Target, the NLP/P60 protein from Haliscomenobacter (possibly one domain of it): MLEVLTTCLALANCAPTTLNLTSIPADLPTTVAEAEKRLRKDVLDYAQLYMGLPYRYGGTSPVSGFDCSGFTSYIMAHFKVSISRSSRDQEGQGEKIDLNEAQPGDLLFFRRSANSRVFHVAMVYSNDQDGLKFIHSCCSKGIAIDNLKESSYWSAKSVSARRIVHKADLVSLYGPQIMQVAPAPTATQVVTAQLEAKVESIGLIAGIETRCFEAGPNR

Starting minibinder, 63 residues: MAKAYVRDLVNRFGINAKDLAVIFKNRYKMGKFTKSEYREILKEIRKVRKELGLSEDDDEELE

Predicted starting complex, target first:
């Protein structure tokens, strides 16, 4: 028992080995939200480097050119997010989301009608008052950015959205430190919580509406 | 500065020299750089290739 407790304390002290935060390269994210925001920006900035490359049926690389799903799979693979080669299989991955909730880096899937198979995939570029913009490799323009709201061709299609990136991908890419909660409450807050636990274990009169109940829910 | 831009892309994205060459050739064709700037970019990409080629998995397709 004592040795187990010592081991647990050593593991807790090894949590300050997550002081690897102090050895983390500059600008690494320290929360899940920060990591996600950074990845979405990085994915789009990377994708934009390829603007204007010609469309190539079956293409999967910058050298060969890209078809629609070759482009999305190549970009996501750069960030260690593996998705299927075909747009139809890509539509089966990740989490289905409403179009109005689509964010940069999410994928858009186009069908000629609601009953048709997916024929095209794009990546959300931005989604704001100016419309839902997407970057894609299309046969007429190669890699380009289009606005759904301003394109009669694309707005006439049946469109669905998928969020491909999972939290595990973020941890794999940026490190486990992003799973850490904001710094623990101050020592005072910890002591208060321990006192509340002590009071309850002693069987103290619960009828006293102590400030710990009030403070807890009230901040 | 074209050479700083190449290094920024390598540092930020880890882009290999082959893909850098494709990216910058395409942007040059789109009129994004002068001929002089493009020559500087190519020199910097060759330096990147040499630096990475000593320690990386080399897919040097010349195409």
């Amino acid at each position: 028992m004592l040795e187990v407790l010592t081991t647990c304390l050593a593991l807790a002290n090894c949590a300050p080995t997550t002081l690897n935060l102090t050895s983390i390269p500059a600008d690494l994210p320290t929360t899940v939200a920060e990591a996600e925001k950074r990845l979405r920006k990085d994915v789009l900035d990377y994708a934009q480097l390829y603007m204007g490359l010609p469309y190539r049926y079956g293409g999967t690389s910058p050298v060969s050119g890209f078809d629609c799903s070759g482009f999305t799979s190549y970009i996501m693979a750069h960030f260690k997010v593996s998705i299927s080669r075909s747009s139809r299989d890509q539509e089966g991955q990740g989490e289905k989301i409403d179009l109005n909730e689509a964010q940069p880096g999410d994928l858009l899937f186009f069908r000629r009608s609601a009953n048709s198979r997916v024929f095209h995939v794009a990546m959300v570029y931005s989604n704001d008052q100016d419309g839902l913009k997407f970057i894609h490799s299309c046969c007429s323009k190669g890699i380009a950015i289009d606005n759904l709201k301003e394109s009669s061709y694309w707005s006439a299609k049946s469109v669905s959205a998928r969020r491909i990136v999972h939290k595990a991908d973020l941890v794999s890419l940026y490190g486990p430190q992003i799973m850490q909660v904001a710094p623990a409450p101050t020592a005072t807050q910890v002591v208060t919580a321990q006192l509340e636990a002590k009071v309850e274990s002693i069987g103290l009169i619960a009828g006293i509406e102590t400030r710990c109940f009030e403070a807890g829910p009230n901040r | 500065m074209a050479k700083a831009y190449v290094r920024d892309l390598v540092n930020r994205f880890g882009i290999n020299a082959k893909d850098l060459a494709v990216i910058f050739k395409n942007r040059y064709k789109m009129g994004k750089f002068t001929k002089s700037e493009y020559r500087e970019i190519l020199k910097e990409i060759r330096k990147v290739r040499k630096e990475l080629g000593l320690s990386e998995d080399d897919d040097e397709e010349l195409e």

The site centres on a target helix running from charged Lys41, Asp42 and Asp45 to the more hydrophobic Tyr46, Leu49 and Tyr50. Around it, the target adds helical Tyr74, His78 and Phe79 and loop residues Met51, Gly52, Leu53, Pro62 and Val63. The binder meets this surface with its first two helices and their connecting loop.

All structures and binding effects here are computed, not measured. Each trial mutates the parent sequence, meaning the best binder so far, and is compared with it.

## Trial 1: position 19

Isoleucine in place of Asp19 is predicted to boost binding. On the binder's second helix, aspartate touches target Pro62 and hydrogen-bonds to Tyr74. Isoleucine gives up that bond and rests against target Tyr50 and Pro62, while binder Val22 loses touch with target Leu53. Nonpolar packing against these rings seems worth more than the hydrogen bond. The mutation carries forward.

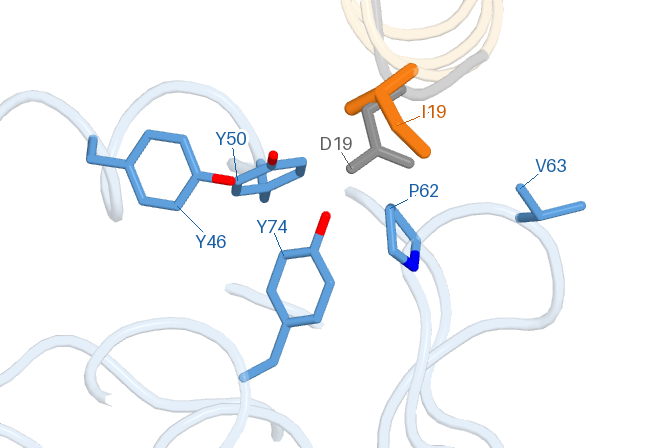
Isoleucine (orange, new) in place of Asp19 (gray, old), with target Tyr50, Pro62 and Tyr74 (blue). In every panel, a dashed line is a polar contact in that particular model; the text counts only contacts that most of the models share.

## Trial 2: positions 13, 19 and 26

With arginine in place of Phe13, valine in place of Ile19 and leucine in place of Asn26, the design comes out far behind in the prediction. It has no reliable placement on the target. The parent's Phe13, on the first helix, nestles among target Tyr46, Leu49 and Phe79, where a charge may fit poorly, but no single mutation can be blamed.

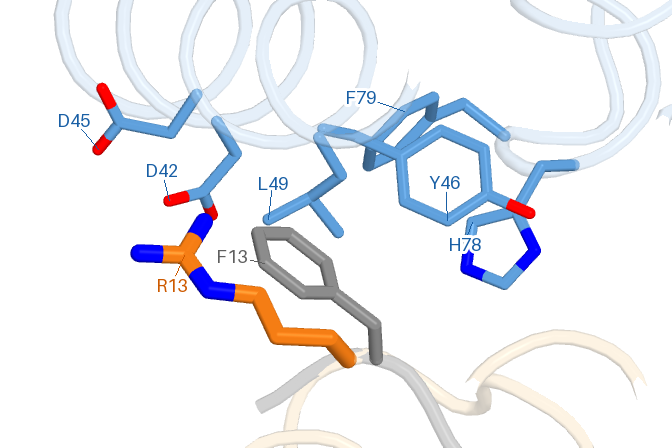
Arginine in place of Phe13, overlaid on the parent's pose near target Tyr46, Leu49 and Phe79.

## Trial 3: position 42

Lysine in place of the binder's Leu42 leaves predicted binding about the same. Neither side chain makes lasting contact with the target from this third-helix position, which may explain the indifference. The parent sequence stands.

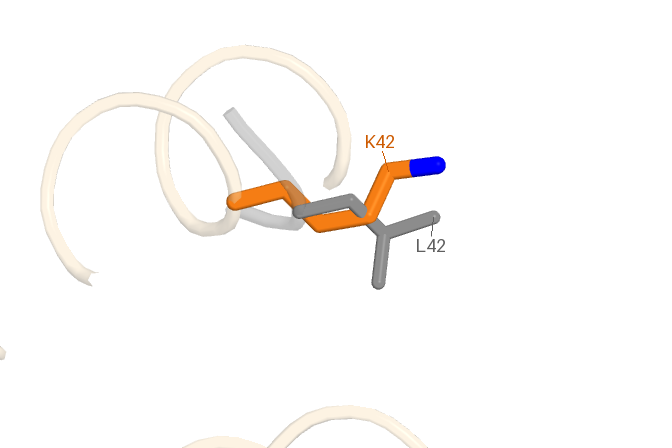
Lysine in place of binder Leu42, with no target residue close enough to draw.

## Trial 4: positions 9, 22 and 26

Alanine in place of Leu9, leucine in place of Val22 and aspartate in place of Asn26 are together expected to hurt badly. Ala9 still touches target Leu49. Leu22 keeps target Val63 but loses Pro62, and Asp26 keeps target Leu53 but loses the hydrogen bond to Met51's backbone. Binder Tyr5 and Ile15 gain contacts with target Leu49, apparently too little compensation for a looser fit against the target's loops.

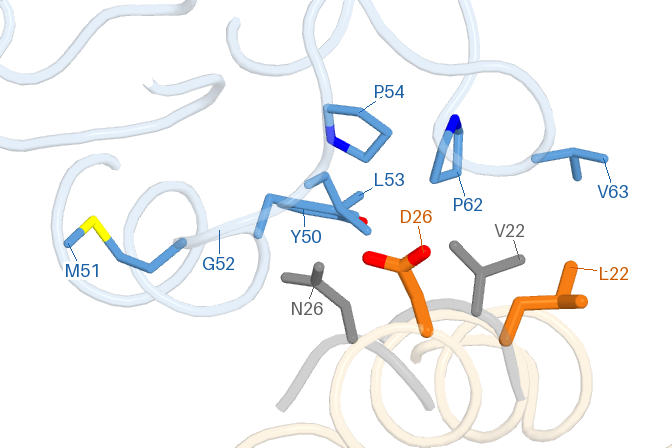
Aspartate in place of Asn26 and leucine in place of Val22, near target Met51, Leu53, Pro62 and Val63.

## Trial 5: positions 19, 23 and 26

Combining phenylalanine in place of Ile19, aspartate in place of Ile23 and threonine in place of Asn26 is predicted to diminish binding greatly. No dependable complex emerges. The parent's Ile23 lies against target Leu49 and Tyr50, where burying a carboxylate could be costly, though its effect is not isolated.

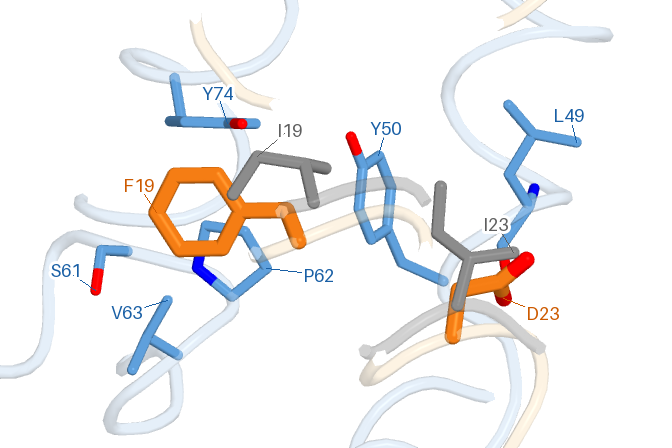
Phenylalanine in place of Ile19 and aspartate in place of Ile23, overlaid on the parent's pose near target Leu49, Tyr50 and Pro62.

## Trial 6: position 23

Methionine in place of Ile23 falls far behind in the prediction. Both residues touch target Leu49 and Tyr50, so the contacts do not explain the loss. Possibly the stiffer, branched isoleucine fits better than a flexible chain.

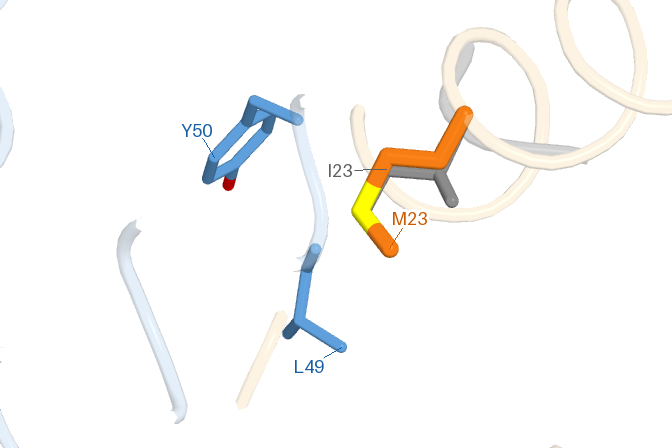
Methionine in place of Ile23 beside target Leu49 and Tyr50, with the parent overlaid on the new pose.

## Trial 7: positions 9, 13 and 30

Glutamine in place of Leu9, alanine in place of Phe13 and leucine in place of Met30 are expected to hurt severely. The variant's position on the target is uncertain. In the parent, Leu9 and Phe13 cover target Leu49, and Met30 touches target Gly52. Stripping hydrophobic surface from the first helix is one plausible cause.

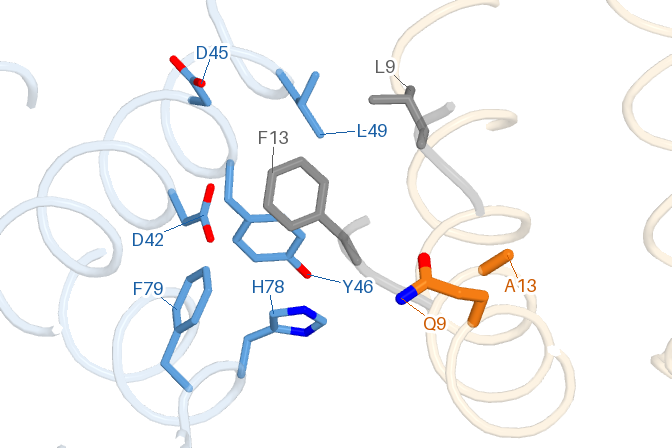
Alanine in place of Phe13 and glutamine in place of Leu9, overlaid on the parent's pose near target Tyr46, Leu49 and Phe79.

## Trial 8: position 13

Isoleucine in place of Phe13, on its own, is predicted to diminish binding sharply. It retains contact with target Asp42 and Tyr46 and the backbone hydrogen bond to His78, but no longer reaches Asp45, Leu49 or Phe79. The binder shifts, and its Arg12 stops packing against target Asp45. Hydrophobicity alone seems insufficient without the ring's breadth.

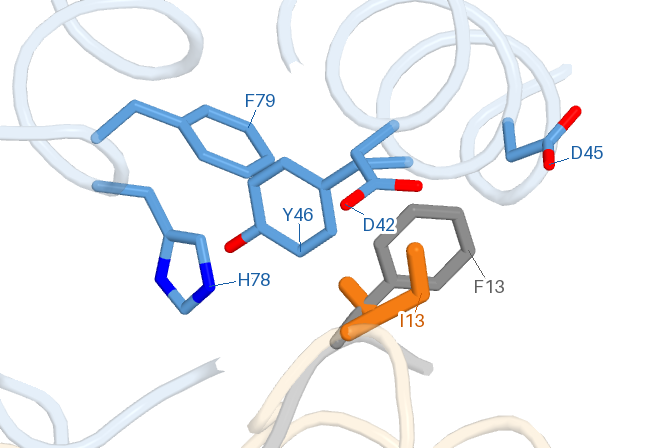
Isoleucine in place of Phe13 near target Asp42, Tyr46 and His78, with the parent overlaid on the new pose.

## Trial 9: position 15

Putting glutamate in place of Ile15 leaves the design far behind in the prediction. Isoleucine reaches from the binder's connecting loop to target Tyr46, whereas the variant has no trustworthy bound arrangement. A charge probably suits this aromatic surface poorly.

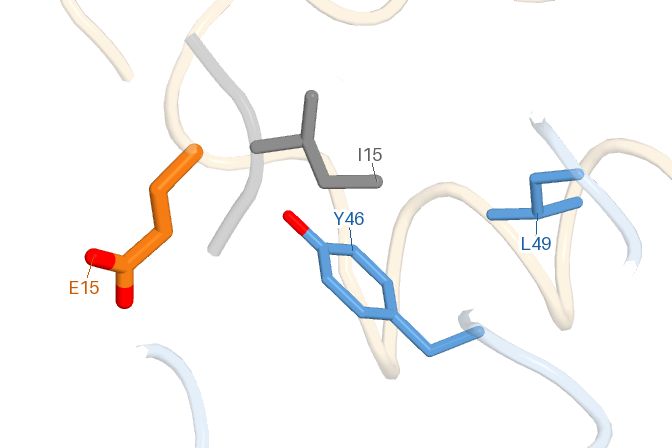
Glutamate in place of Ile15, near target Tyr46 and Leu49.

## Trial 10: position 19

Phenylalanine in place of Ile19 is expected to hurt greatly. The ring keeps target Pro62 and adds Val63 and Tyr74, but loses Tyr50. This suggests that fitting against target Tyr50 matters more than touching additional neighbours.

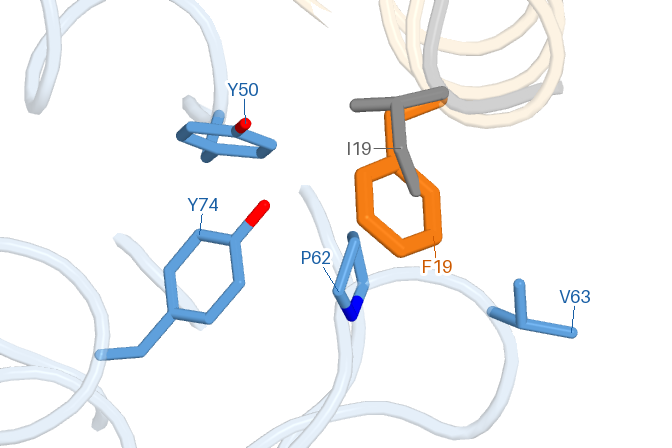
Phenylalanine in place of Ile19, among target Tyr50, Pro62, Val63 and Tyr74.

## Trial 11: positions 12, 13 and 26

Together, lysine in place of Arg12, leucine in place of Phe13 and arginine in place of Asn26 are predicted to diminish binding severely. The new contacts cannot be assigned reliably. The parent's Arg12 forms salt bridges with target Asp42 and Asp45, despite nearby Lys41. Lysine preserves that charge, so its different shape, the missing ring or bulk at binder position 26 could be responsible.

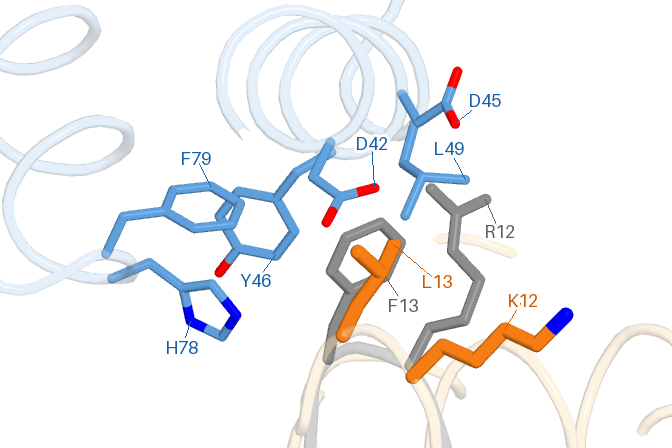
Leucine in place of Phe13 and lysine in place of Arg12, near target Asp42, Asp45 and Tyr46.

## Trial 12: position 19

Tyrosine in place of Ile19 comes out far behind in the prediction. Like phenylalanine, it touches target Pro62, Val63 and Tyr74 but abandons Tyr50. The hydroxyl offers no rescue, suggesting that ring size or shape is the problem.

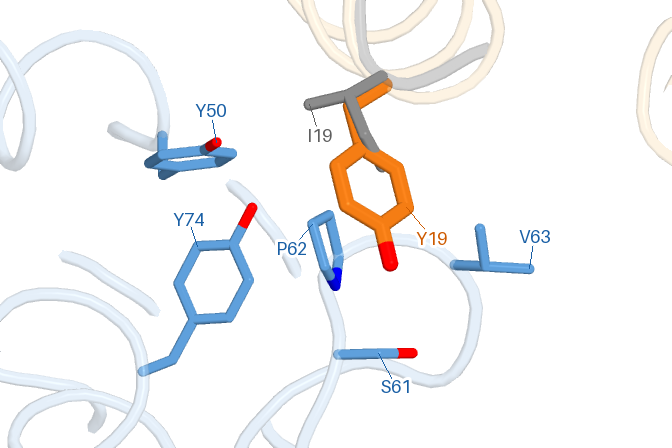
Tyrosine in place of Ile19, among target Tyr50, Pro62, Val63 and Tyr74.

## Trial 13: positions 9, 13 and 26

A variant with glutamine in place of Leu9, valine in place of Phe13 and aspartate in place of Asn26 trails far behind in the prediction. It finds no convincing docked position. The mutations may weaken both the packing around target Leu49 and the hydrogen bond to Met51, but their contributions cannot be separated.

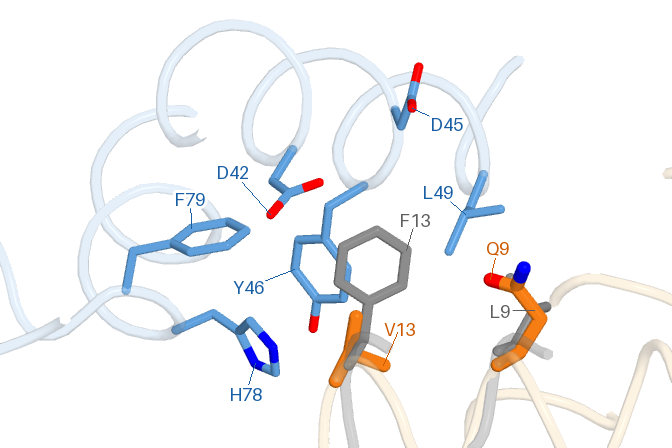
Valine in place of Phe13 and glutamine in place of Leu9, overlaid on the parent's pose near target Tyr46, Leu49 and Phe79.

## Trial 14: positions 1, 5 and 26

Serine in place of Met1, glutamate in place of Tyr5 and threonine in place of Asn26 are expected to help. Binder positions 1 and 5 make no persistent target contact before or after. Threonine drops the hydrogen bond to target Met51, keeps Leu53 and adds Gly52. Binder Val22 regains target Leu53, while binder Phe13 loses target Asp42. A closer fit along the target loop may explain the gain, although threonine is not tested alone. All three mutations enter the parent sequence.

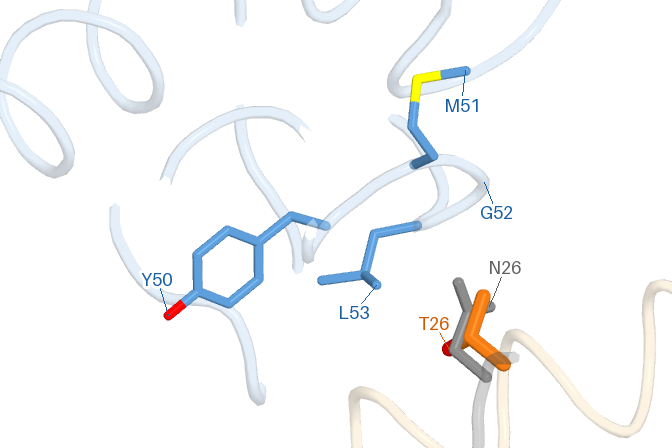
Threonine in place of Asn26, beside target Met51, Gly52 and Leu53.

## Trial 15: positions 19, 26 and 61

Aspartate in place of Ile19, asparagine in place of Thr26 and aspartate in place of Glu61 are predicted to diminish binding. Hydrogen bonds to target Tyr74 and Met51 return, as does binder Phe13's contact with target Asp42, but positions 19 and 26 give up target Tyr50 and Gly52. Binder position 61, on the fourth helix, stays out of steady contact. Packing again appears preferable to these polar bonds.

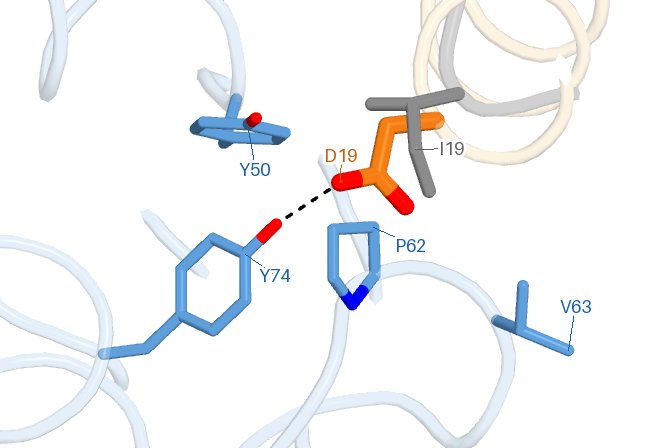
Aspartate in place of Ile19, near target Tyr50, Pro62 and Tyr74.

## Trial 16: positions 4, 42 and 57

With aspartate in place of Ala4, lysine in place of Leu42 and glutamate in place of Asp57, the binder comes out about level in the prediction. None of these helical positions engages the target consistently, before or after. The mutations are not kept.

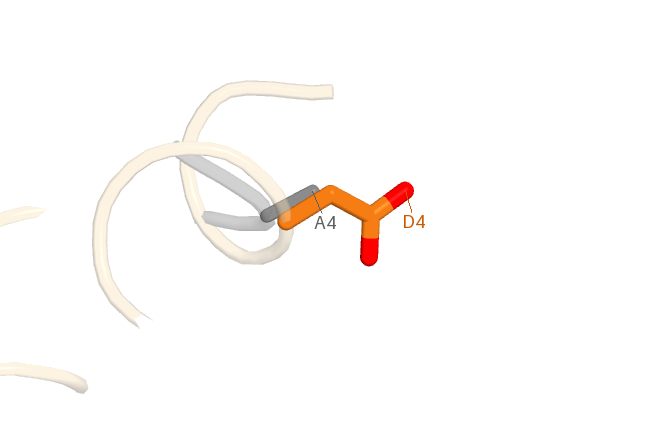
Aspartate in place of Ala4, with no target residue close enough to draw.

## The resulting design

The best design comes from trial 14 and carries Ser1, Glu5, Ile19 and Thr26. It comes out far ahead of the start in the prediction, with a confidently modelled interface.

Final sequence: SAKAEVRDLVNRFGINAKILAVIFKTRYKMGKFTKSEYREILKEIRKVRKELGLSEDDDEELE

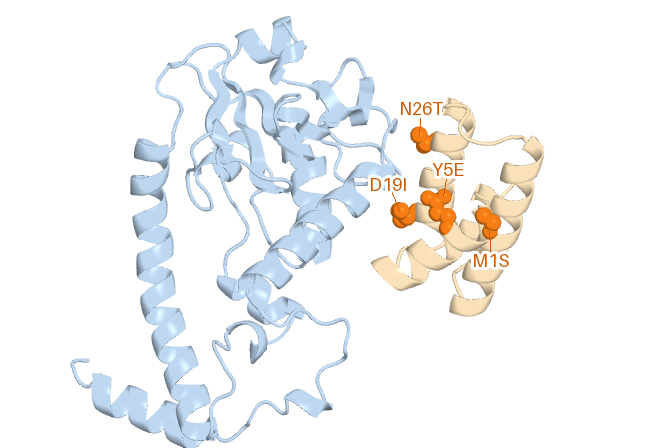
The final complex, with the target pale blue, the binder pale orange and side chains that differ from the start as orange spheres.

## What the target wants

On the binder's first helix and loop, the predictions favor a broad aromatic Phe13 against target Tyr46, Leu49 and Phe79, and a hydrophobic Ile15 against target Tyr46. The best design also keeps Leu9 on target Leu49 and Arg12 paired with target Asp42 and Asp45, though neither is mutated alone.

On the second helix, they favor compact, branched side chains: Ile19 against target Tyr50 and Pro62, and Ile23 against target Leu49 and Tyr50. Binder Val22 and Thr26 continue this pattern along the target's loops, with support only from combined mutations.

The predictions argue against shrinking binder Phe13, placing an acidic residue at 15 or 19, putting an aromatic ring at 19, or using methionine at 23. Mutations confined to positions outside the interface bring no predicted gain.